User: The target is a putative signal transducing protein from Chitinophaga, possibly just one domain of it: MEKGWVKIFSSDRPFEAEIVKGMLADNGITAVLINRQSSSYNITLPGQAELYVHEKDEQTAKDLVHNHNNLPTGDPNELPE
The starting antibody Fv is: VH: EVQLVESGGGLVQPGGSLRLSCAASGFTFRYILMHWVRQAPGKGLEWVAYIIAHNDYTYYADSVKGRFTISADTSKNTAYLQMNSLRAEDTAVYYCARTMAFKDSHYYGMDYWGQGTLVTVSS VL: DIQMTQSPSSLSASVGDRVTITCRASQSINNYLAWYQQKPGKAPKLLIYSASNLQSGVPSRFSGSRSGTDFTLTISSLQPEDFATYYCQQDRGYKFTFGQGTKVEIK

Co-folded model of the target and the binder:
């Protein structure tokens, strides 16, 4: 990974990383998604999808990811926390 | 309460086009997948496509790729399936469904479905 | 594509019977498998997600398990309302796929 960028999220399903990337963008944080192919014979399976942010945003991004994972999102019928 | 209502199904000739709509209520299109799943008469379920509505990330089944386009309008809380170059084998009930991300990156599968809209492709 | 091979295609059982339905993935999918119930004329209903987690509102007689690429849906004591077709579905790959379905008929 380029200098000054740190990994803050990883998933073996790319759509999960895309959702988190979108959430970070909504909060003004640019994330780069890197798809790490883990095996050449599993071409139908994604490798690890990793999200990197600039180190200046590392802690804010980690906090947002933590809060996102602990909150129901986009559903007004969900119970309040 | 969460509701999904499909519309736009009907009879169309081979080679024709049709646009399906999936109107959602009870939730907003943020951080979720919207799917189209179809079922030919007397047959099993076939996943067609999904979209991550807020960033337009999409994937398609090979059987429809290049002919069908999934899209979403978050201001209308509606997903769409544009179906072009329709074939007889596209005849099916088309369901929309959602998948919601929640706690610890758990996905709950397709937890809400509409009641379906029938598309018939016939001469 | 990841193929899901479901068996049996159909079965008949009596109320109170233990019923098992199996689904085999053509590749490893970890636990990224869901089970659905569909009654005639209705949309499918989610029963189990992530191989073994019971969806809210689903009776506890339903359970799911995994052994490698083999997945099992179990109904511990079949009830009359369990007449339906059951589908497995993987959500590990880029494209999602369903098994071909298992029709459960009550004797």
């Amino acid at each position: 990974m380029e200098k000054g960028w740190v990994k803050i999220f990883s998933s073996d399903r790319p759509f999960e990383a895309e959702i988190v990337k979108g959430m970070l963008a909504d909060n003004g944080i640019t994330a780069v998604l890197i798809n790490r192919q883990s095996s050449s014979y599993n071409i139908t399976l994604p490798g690890q999808a990793e999200l990197y942010v600039h180190e200046k945003d590392e802690q804010t991004a980690k906090d947002l990811v933590h809060n996102h994972n602990n909150l129901p999102t986009g559903d007004p019928n969900e119970l309040p926390e | 309460e969460v509701q999904l209502v499909e519309s736009g199904g009907g009879l169309v000739q081979p080679g024709g086009s049709l646009r399906l709509s999936c109107a959602a209520s009870g939730f907003t299109f943020r951080y979720i997948l919207m799917h189209w799943v179809r079922q030919a008469p007397g047959k099993g379920l076939e996943w067609v496509a999904y979209i991550i509505a807020h960033n337009d990330y999409t994937y398609y089944a090979d059987s429809v790729k290049g002919r069908f386009t999934i899209s979403a309008d978050t201001s209308k809380n509606t997903a769409y399936l544009q179906m072009n170059s329709l074939r007889a084998e596209d005849t099916a009930v088309y369901y929309c469904a959602r998948t919601m991300a929640f706690k610890d990156s758990h996905y709950y599968g397709m937890d809400y479905w509409g009641q379906g809209t029938l598309v018939t492709v016939s001469s | 594509d990841i193929q899901m091979t479901q068996s049996p295609s159909s079965l008949s059982a009596s109320v109170g019977d233990r019923v098992t339905i199996t689904c085999r993935a053509s590749q490893s999918i970890n636990n990224y498998l869901a089970w659905y119930q569909q009654k005639p004329g209705k949309a499918p209903k989610l029963l189990i997600y992530s191989a073994s987690n019971l969806q809210s509102g689903v009776p506890s007689r339903f359970s799911g398990s995994r052994s490698g690429t083999d997945f099992t849906l179990t109904i511990s004591s079949l009830q009359p309302e369990d007449f339906a077709t059951y589908y497995c579905q993987q959500d590990r790959g880029y494209k999602f796929t369903f098994g071909q379905g298992t029709k459960v008929e009550i004797k």
Where do they meet?

Expert: VH lies along the target helix running from Pro14 to Asp26 and reaches the tail beyond His68. VL meets the Asp12–Arg13 loop and the loop around Leu45. All structures and binding effects here are computed, with a model scoring the interface, and none is measured. Numbering is sequential along each chain. Antibody residues are marked VH or VL, and unmarked residues are the target's.

User: The first step is VH Asp104Asn, in CDR-H3, where the aspartate has no lasting contact. What happens?

Expert: The prediction stays about level. The asparagine forms a backbone-to-backbone hydrogen bond with target Asn69, which needs no particular side chain. The starting Fv remains the working design.

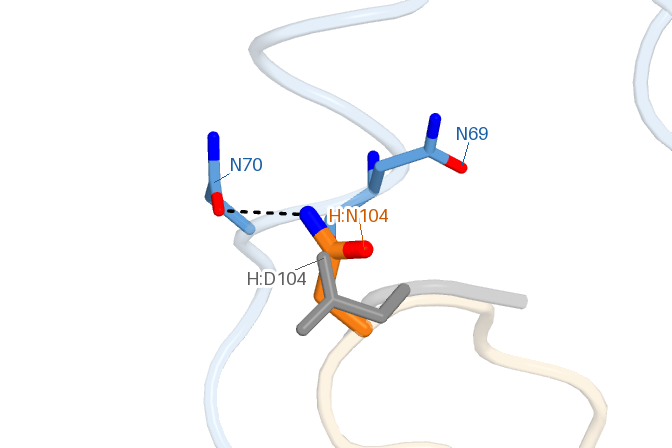
VH Asp104Asn beside Asn69 and Asn70, with the old side chain gray, the new one orange and target residues blue. In every panel, a dashed line is a polar contact in that particular model; only those that persist from model to model count as bonds in the text.

User: VL Arg92 in CDR-L3 hydrogen-bonds to the backbones of Asp12 and Pro46 and rests against Asp12 and Leu45. What about VL Arg92Pro?

Expert: The modelled interaction gets weaker. Proline holds no steady contact, the pose moves, and VL Ile2 and VL Tyr94 lose Leu45. The long arginine probably ties two target loops together, which proline cannot do.

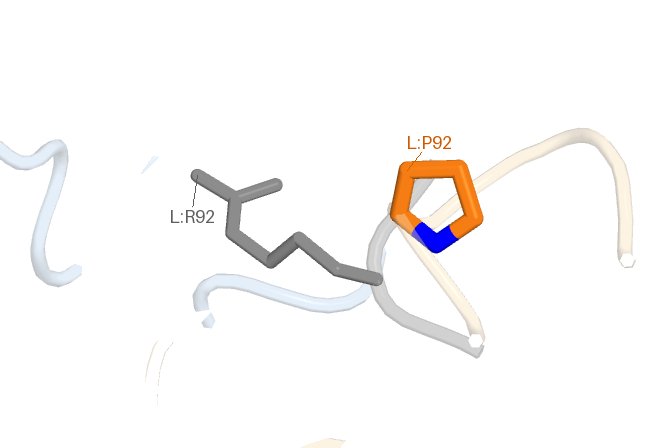
VL Arg92Pro, with the old binder overlaid on the new pose and no target residue near enough to draw.

User: Back at the free VH Asp104, what does VH Asp104Pro do?

Expert: It makes little difference by the score. Proline leans on Asn69, while VH Tyr31 loses its hydrogen bond to Asp26. This loop position seems tolerant.

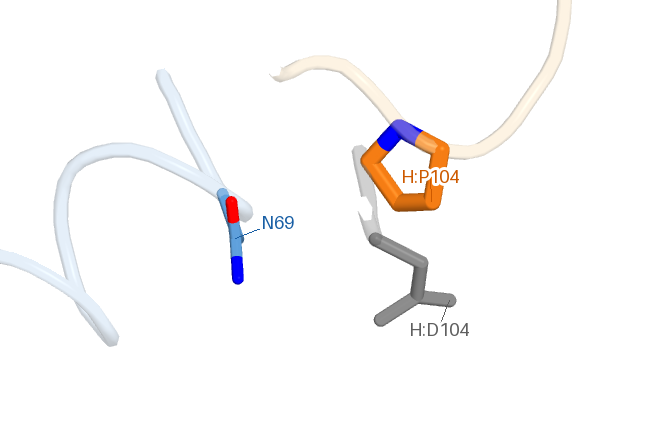
VH Asp104Pro next to target Asn69.

User: VL Tyr32 in CDR-L1 lies against Asp12 and Arg13 and hydrogen-bonds to Asp12. How does VL Tyr32Asp fare?

Expert: It comes out behind in the prediction. The aspartate makes a salt bridge with Arg13 but abandons Asp12, and VL Arg92 loses its bond to that residue's backbone. One charge pair apparently cannot replace a ring covering both residues.

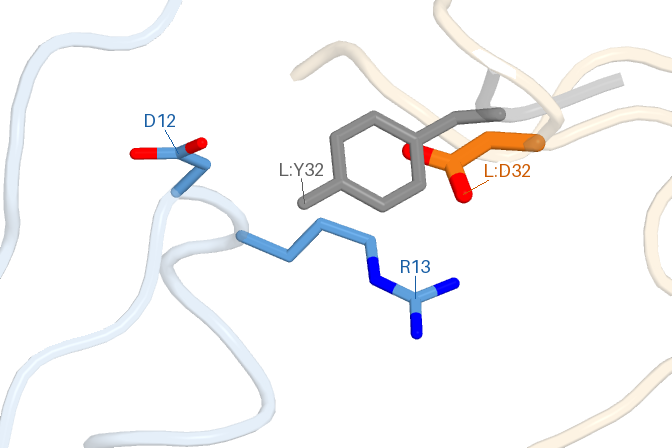
VL Tyr32Asp with target Asp12 and Arg13.

User: And VH Tyr107Glu, at a CDR-H3 position with no stable contact?

Expert: Predicted binding is essentially unchanged. Glutamate finds no partner either, so the added charge seems to have little to act on in this pose.

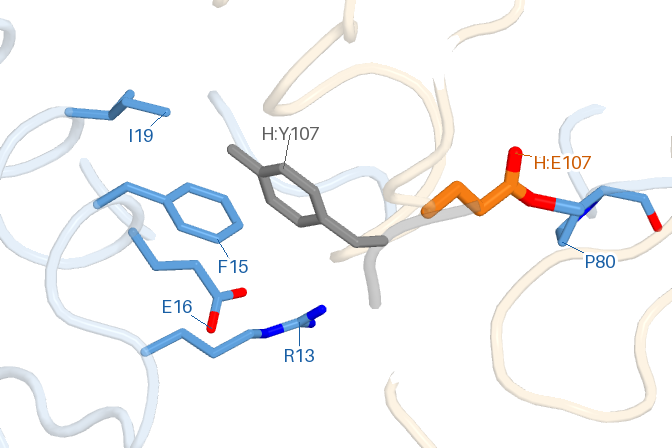
VH Tyr107Glu near target Arg13, Phe15, Glu16 and Ile19.

User: VH Tyr31 in CDR-H1 touches Ile19, Met23 and His68 and hydrogen-bonds to Asp26. What comes of VH Tyr31His?

Expert: The two are about equal by the score. Histidine keeps Met23 and the bond to Asp26 but gives up Ile19 and His68, suggesting that the full tyrosine ring is dispensable.

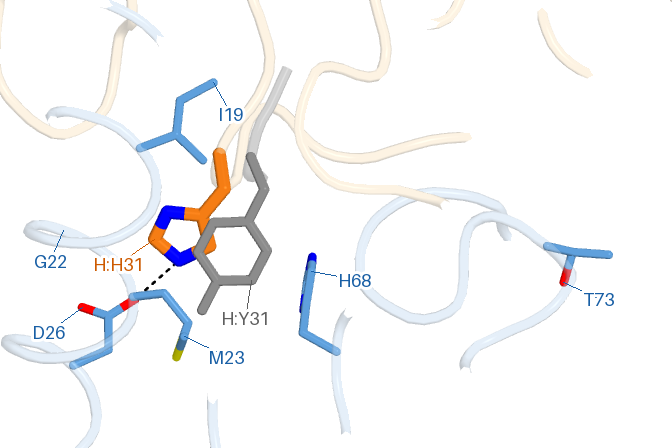
VH Tyr31His among target Ile19, Gly22, Met23, Asp26 and His68.

User: VL Ser28 in CDR-L1 only grazes Leu45. Does VL Ser28Gly matter?

Expert: Hardly, in the prediction. Glycine is just as peripheral, and although VL Tyr94 loses a hydrogen bond to Asn35, no clear cost appears.

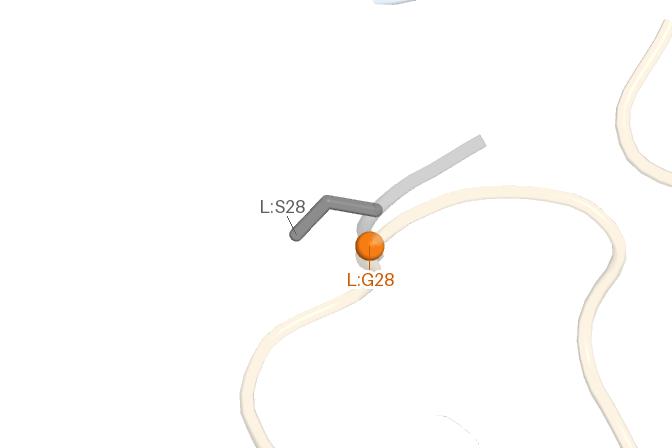
VL Ser28Gly, with no target residue within drawing range.

User: What if the ring over Asp12 and Arg13 becomes an amide, with VL Tyr32Asn?

Expert: That is predicted to weaken binding. Asparagine touches and hydrogen-bonds to Arg13 but loses Asp12. Since the neutral amide suffers as aspartate does, the shared problem is probably the missing ring and its reach to Asp12.

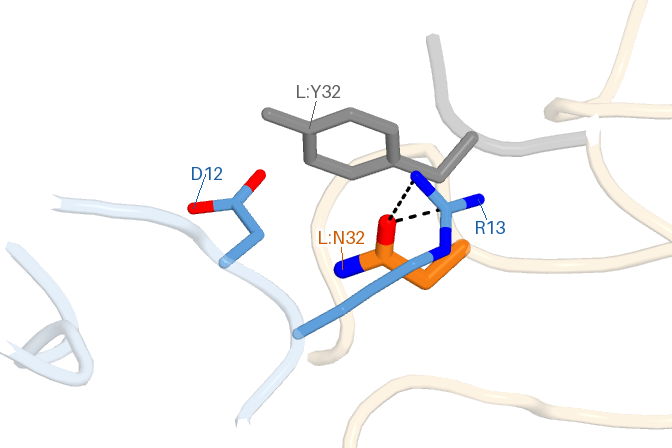
VL Tyr32Asn beside target Asp12 and Arg13.

User: VH Gly26 brushes Asp75 and Asn77, and VL Gln27 hydrogen-bonds to Thr44. What about VH Gly26Trp/VL Gln27Arg?

Expert: The modelled interaction holds about steady. Tryptophan meets Glu81 and forms a backbone hydrogen bond with Leu79, while arginine keeps Thr44 and adds Leu45. Contacts with the target's possibly flexible tip may be worth little. The working design is still the starting one.

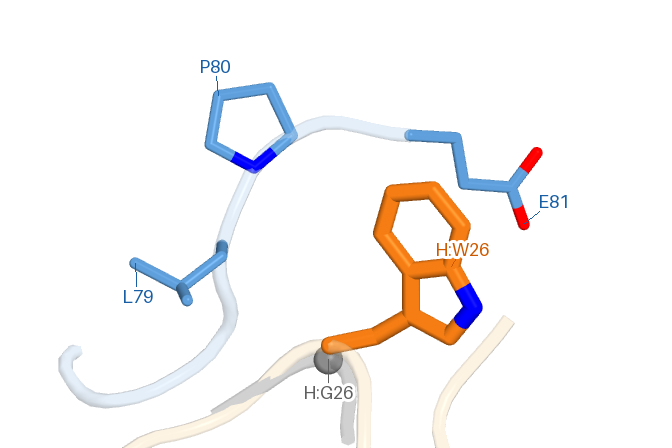
VH Gly26Trp near target Leu79, Pro80 and Glu81, with the old binder overlaid on the new pose.

User: VH Leu33 in CDR-H1 sits against Phe15. What does VH Leu33Gly do?

Expert: It is inferior by the score. Glycine has no lasting contact, though VH Thr99 now touches Phe15. Removing the leucine probably leaves a gap in the nonpolar wall around that ring.

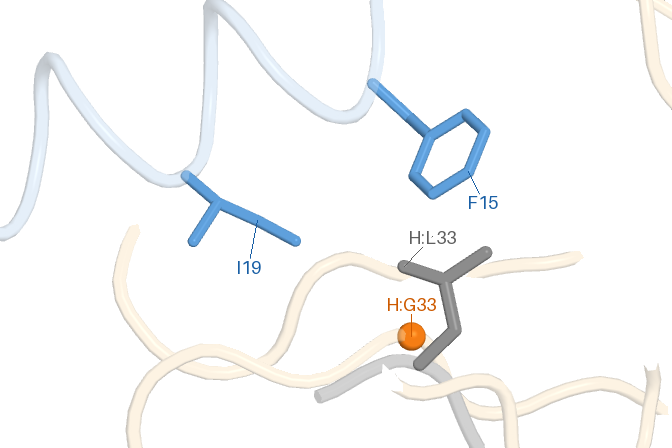
VH Leu33Gly with target Phe15 and Ile19.

User: VH Phe102 in CDR-H3 rests on Leu71. How does VH Phe102Leu compare?

Expert: The modelled interaction gets stronger, and this becomes the working design. Leucine itself only skims His68, Asn69 and Pro72. However, VH Tyr107 now makes backbone hydrogen bonds with Arg13 and Glu16, plus a hydrogen bond to His68. The smaller side chain probably lets the loop settle against the helix.

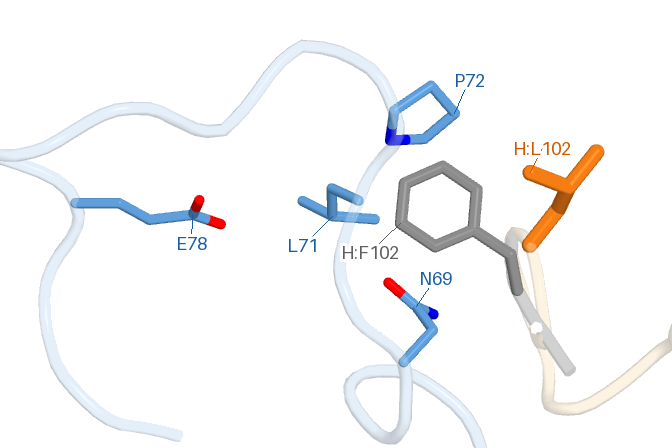
VH Phe102Leu near target Asn69, Leu71, Pro72 and Glu78.

User: In that design, VH Ser105 touches Phe9 and bonds to the Val65 backbone, while VH His106 touches Phe9 and Glu16 and hydrogen-bonds to Glu16. What about VH Ser105Tyr/His106Glu?

Expert: The pair comes out roughly even in the prediction. The pose shifts, and tyrosine spreads over Ile19, Val20, Met23, Val65 and Leu71, while glutamate scarcely reaches the like-charged Glu16. New packing may offset lost hydrogen bonds, but the effects cannot be separated.

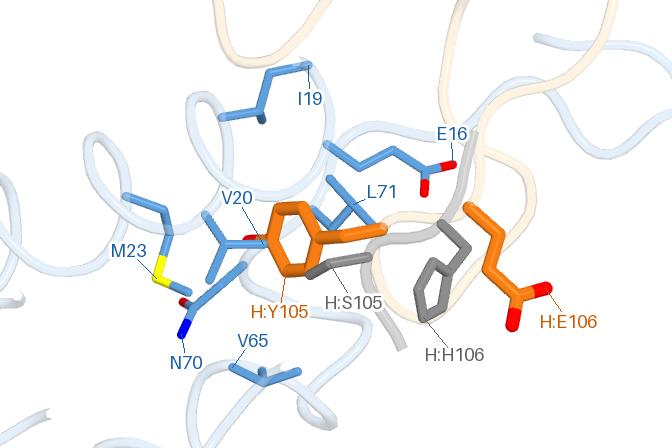
VH Ser105Tyr/His106Glu with target Glu16, Ile19, Val20, Met23, Val65 and Leu71.

User: VH Asp104 now hydrogen-bonds to His66, and VH Ser105 still meets Phe9 and Val65. What follows from VH Asp104Asn/Ser105Tyr?

Expert: There is no clear change by the score. Asparagine just brushes His68, and tyrosine rests only on Val65. Both original hydrogen bonds go, perhaps balanced by a new salt bridge from VL Arg92 to Asp12. The working design carries only VH Phe102Leu.

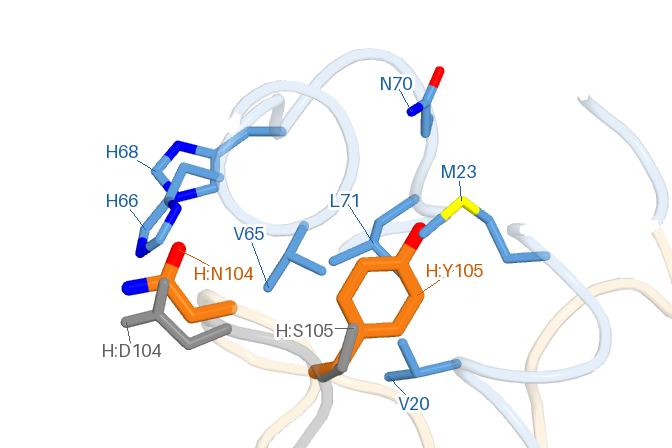
VH Asp104Asn/Ser105Tyr near target Val65, His66, His68 and Leu71.

User: VL Asn30 in CDR-L1 hydrogen-bonds to Asp12. And VL Asn30Ile?

Expert: Binding is predicted to weaken. Isoleucine touches Asp12 but cannot hydrogen-bond to its carboxylate, which likely needs a polar partner. The pose also moves, and VH Tyr107 loses its bonds to Glu16 and His68.

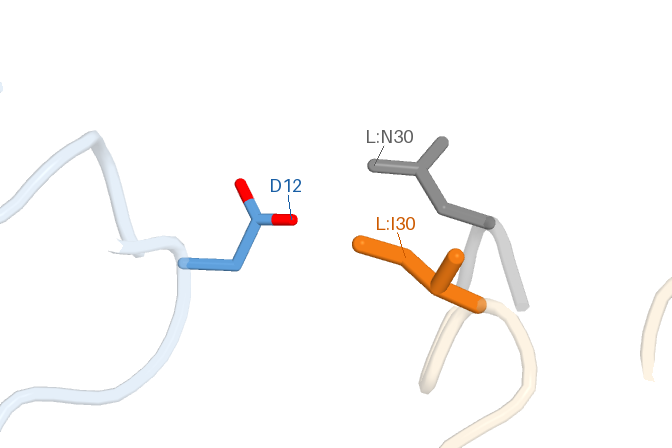
VL Asn30Ile against target Asp12.

User: VH Phe29 has no steady contact, while VH Tyr31 touches Ile19, Met23, Asp26 and His68 and bonds to Asp26. What does VH Phe29Ile/Tyr31Leu give?

Expert: It comes out ahead in the prediction, and both replacements join the working design. Isoleucine stays off the target, leucine lies on Ile19, Gly22 and Met23, and VH Asn55 gains a hydrogen bond to Glu18. Leucine plausibly suits this nonpolar helix face, where Gly22 leaves room. Isoleucine could also reshape CDR-H1, so neither gets sole credit.

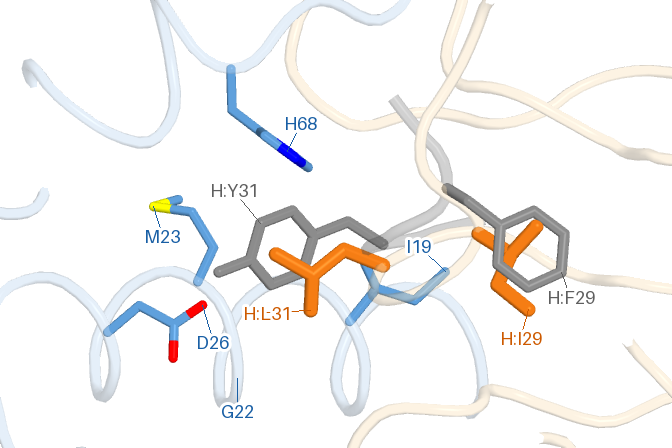
VH Phe29Ile/Tyr31Leu by target Ile19, Gly22, Met23, Asp26 and His68.

User: On this background, VH Asp104 still bonds to His66, and VH Ser105 to the Val65 backbone beside Phe9. How does VH Asp104Asn/Ser105Tyr do here?

Expert: This time the modelled interaction gets weaker. Asparagine has only glancing contacts. Tyrosine covers Phe9, Ile19, Val20, Met23, Val65 and Leu71 and bonds to the Asn70 backbone, but the pose shifts and VH Met100 loses Asn70. The earlier background tolerates this pair, so the bulky ring may fit less easily alongside the altered CDR-H1.

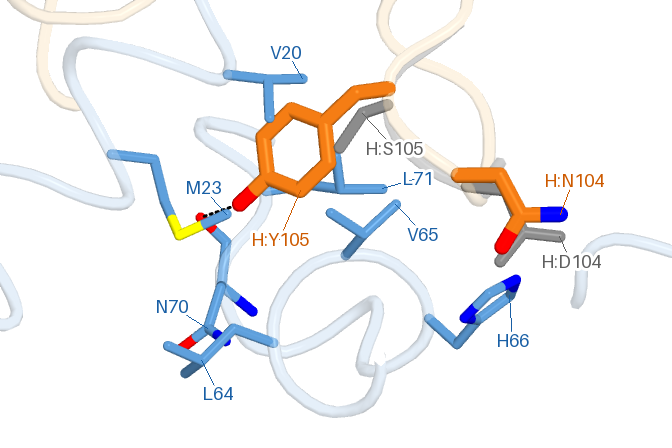
VH Asp104Asn/Ser105Tyr among target Val20, Met23, Val65, His66, Asn70 and Leu71.

User: VH Tyr57 in CDR-H2 touches Phe15 and Glu18, and VH Lys103 hardly reaches Asn69. What about VH Tyr57Phe/Lys103Phe?

Expert: It falls far behind in the prediction. VH Phe103 presses against Phe9, Glu16, Ile19, Val20, His68 and Asn69, and the pose moves. VH Phe57 keeps Glu18, but both it and VH Ile52 lose Phe15. The new CDR-H3 ring may pry the antibody off that residue, although neither replacement is tested alone.

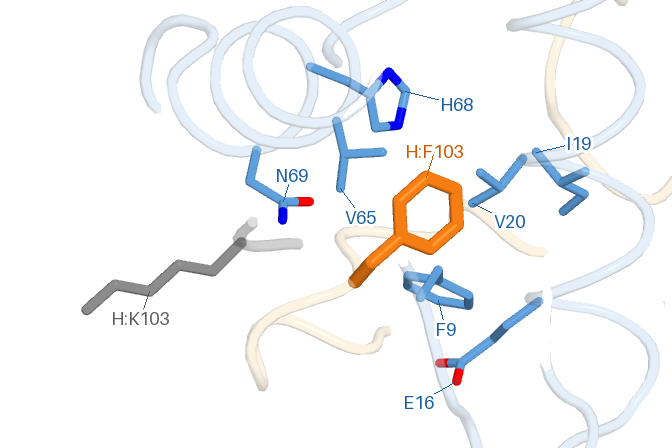
VH Lys103Phe among target Phe9, Glu16, Ile19, Val20, His68 and Asn69, with the old binder overlaid on the new pose.

User: And VH Asp104Asn alone, where the aspartate bonds to His66?

Expert: It about matches the working design by the score and is not kept. Asparagine only skims His68, so the His66 bond seems expendable. This points to the tyrosine, alone or in combination, as the cost of VH Asp104Asn/Ser105Tyr on this background.

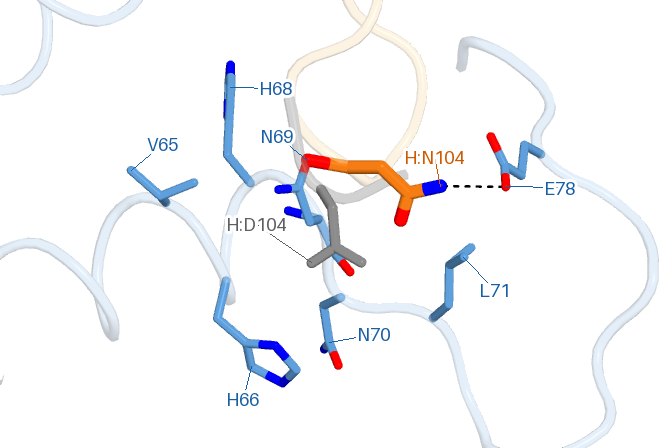
VH Asp104Asn near target Val65, His66, His68 and Asn69.

User: Which design is best overall?

Expert: The one carrying VH Phe29Ile/Tyr31Leu/Phe102Leu. It is far superior to the start by the score, though its predicted interface has only moderate confidence and real binding is unknown.
Its sequence is: VH: EVQLVESGGGLVQPGGSLRLSCAASGFTIRLILMHWVRQAPGKGLEWVAYIIAHNDYTYYADSVKGRFTISADTSKNTAYLQMNSLRAEDTAVYYCARTMALKDSHYYGMDYWGQGTLVTVSS VL: DIQMTQSPSSLSASVGDRVTITCRASQSINNYLAWYQQKPGKAPKLLIYSASNLQSGVPSRFSGSRSGTDFTLTISSLQPEDFATYYCQQDRGYKFTFGQGTKVEIK

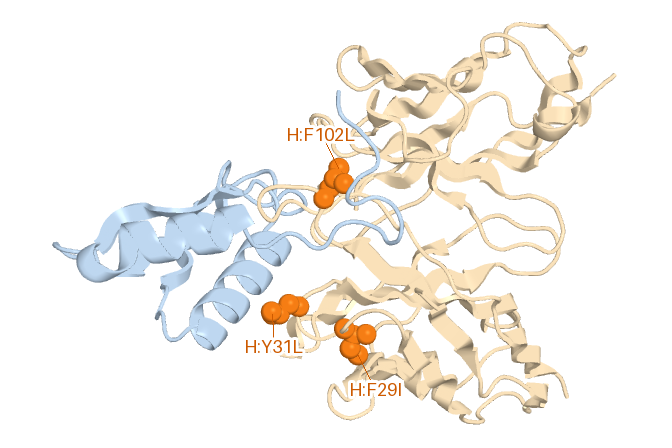
The whole final complex, with the target pale blue, the binder pale orange and side chains that differ from the start as orange spheres.

User: What does this target want from a binder?

Expert: The predictions favor nonpolar cover on its helix. Phe15 is surrounded by VH Leu33, VH Ile52, VH Tyr57, VH Tyr107 and VL Phe96. Ile19, Gly22 and Met23 accommodate VH Leu31, which is favored together with VH Ile29.

At Asp12 and Arg13, they favor polar partners with reach: an amide at VL 30, a tyrosine ring at VL 32 and an arginine at VL 92 that spans to the Leu45 loop. VL Asp91 pairs with Arg13, though it is never varied.

In CDR-H3, they prefer leucine to phenylalanine at VH 102, apparently letting VH Tyr107 bond to Arg13 and Glu16. VH 104 is tolerant.

They disfavor stripping VH Leu33, shortening VL Tyr32 or VL Arg92, and putting a nonpolar side chain at VL 30. Large rings at VH 103 or VH 105, tested only in pairs, bring many contacts but no predicted gain and sometimes a loss.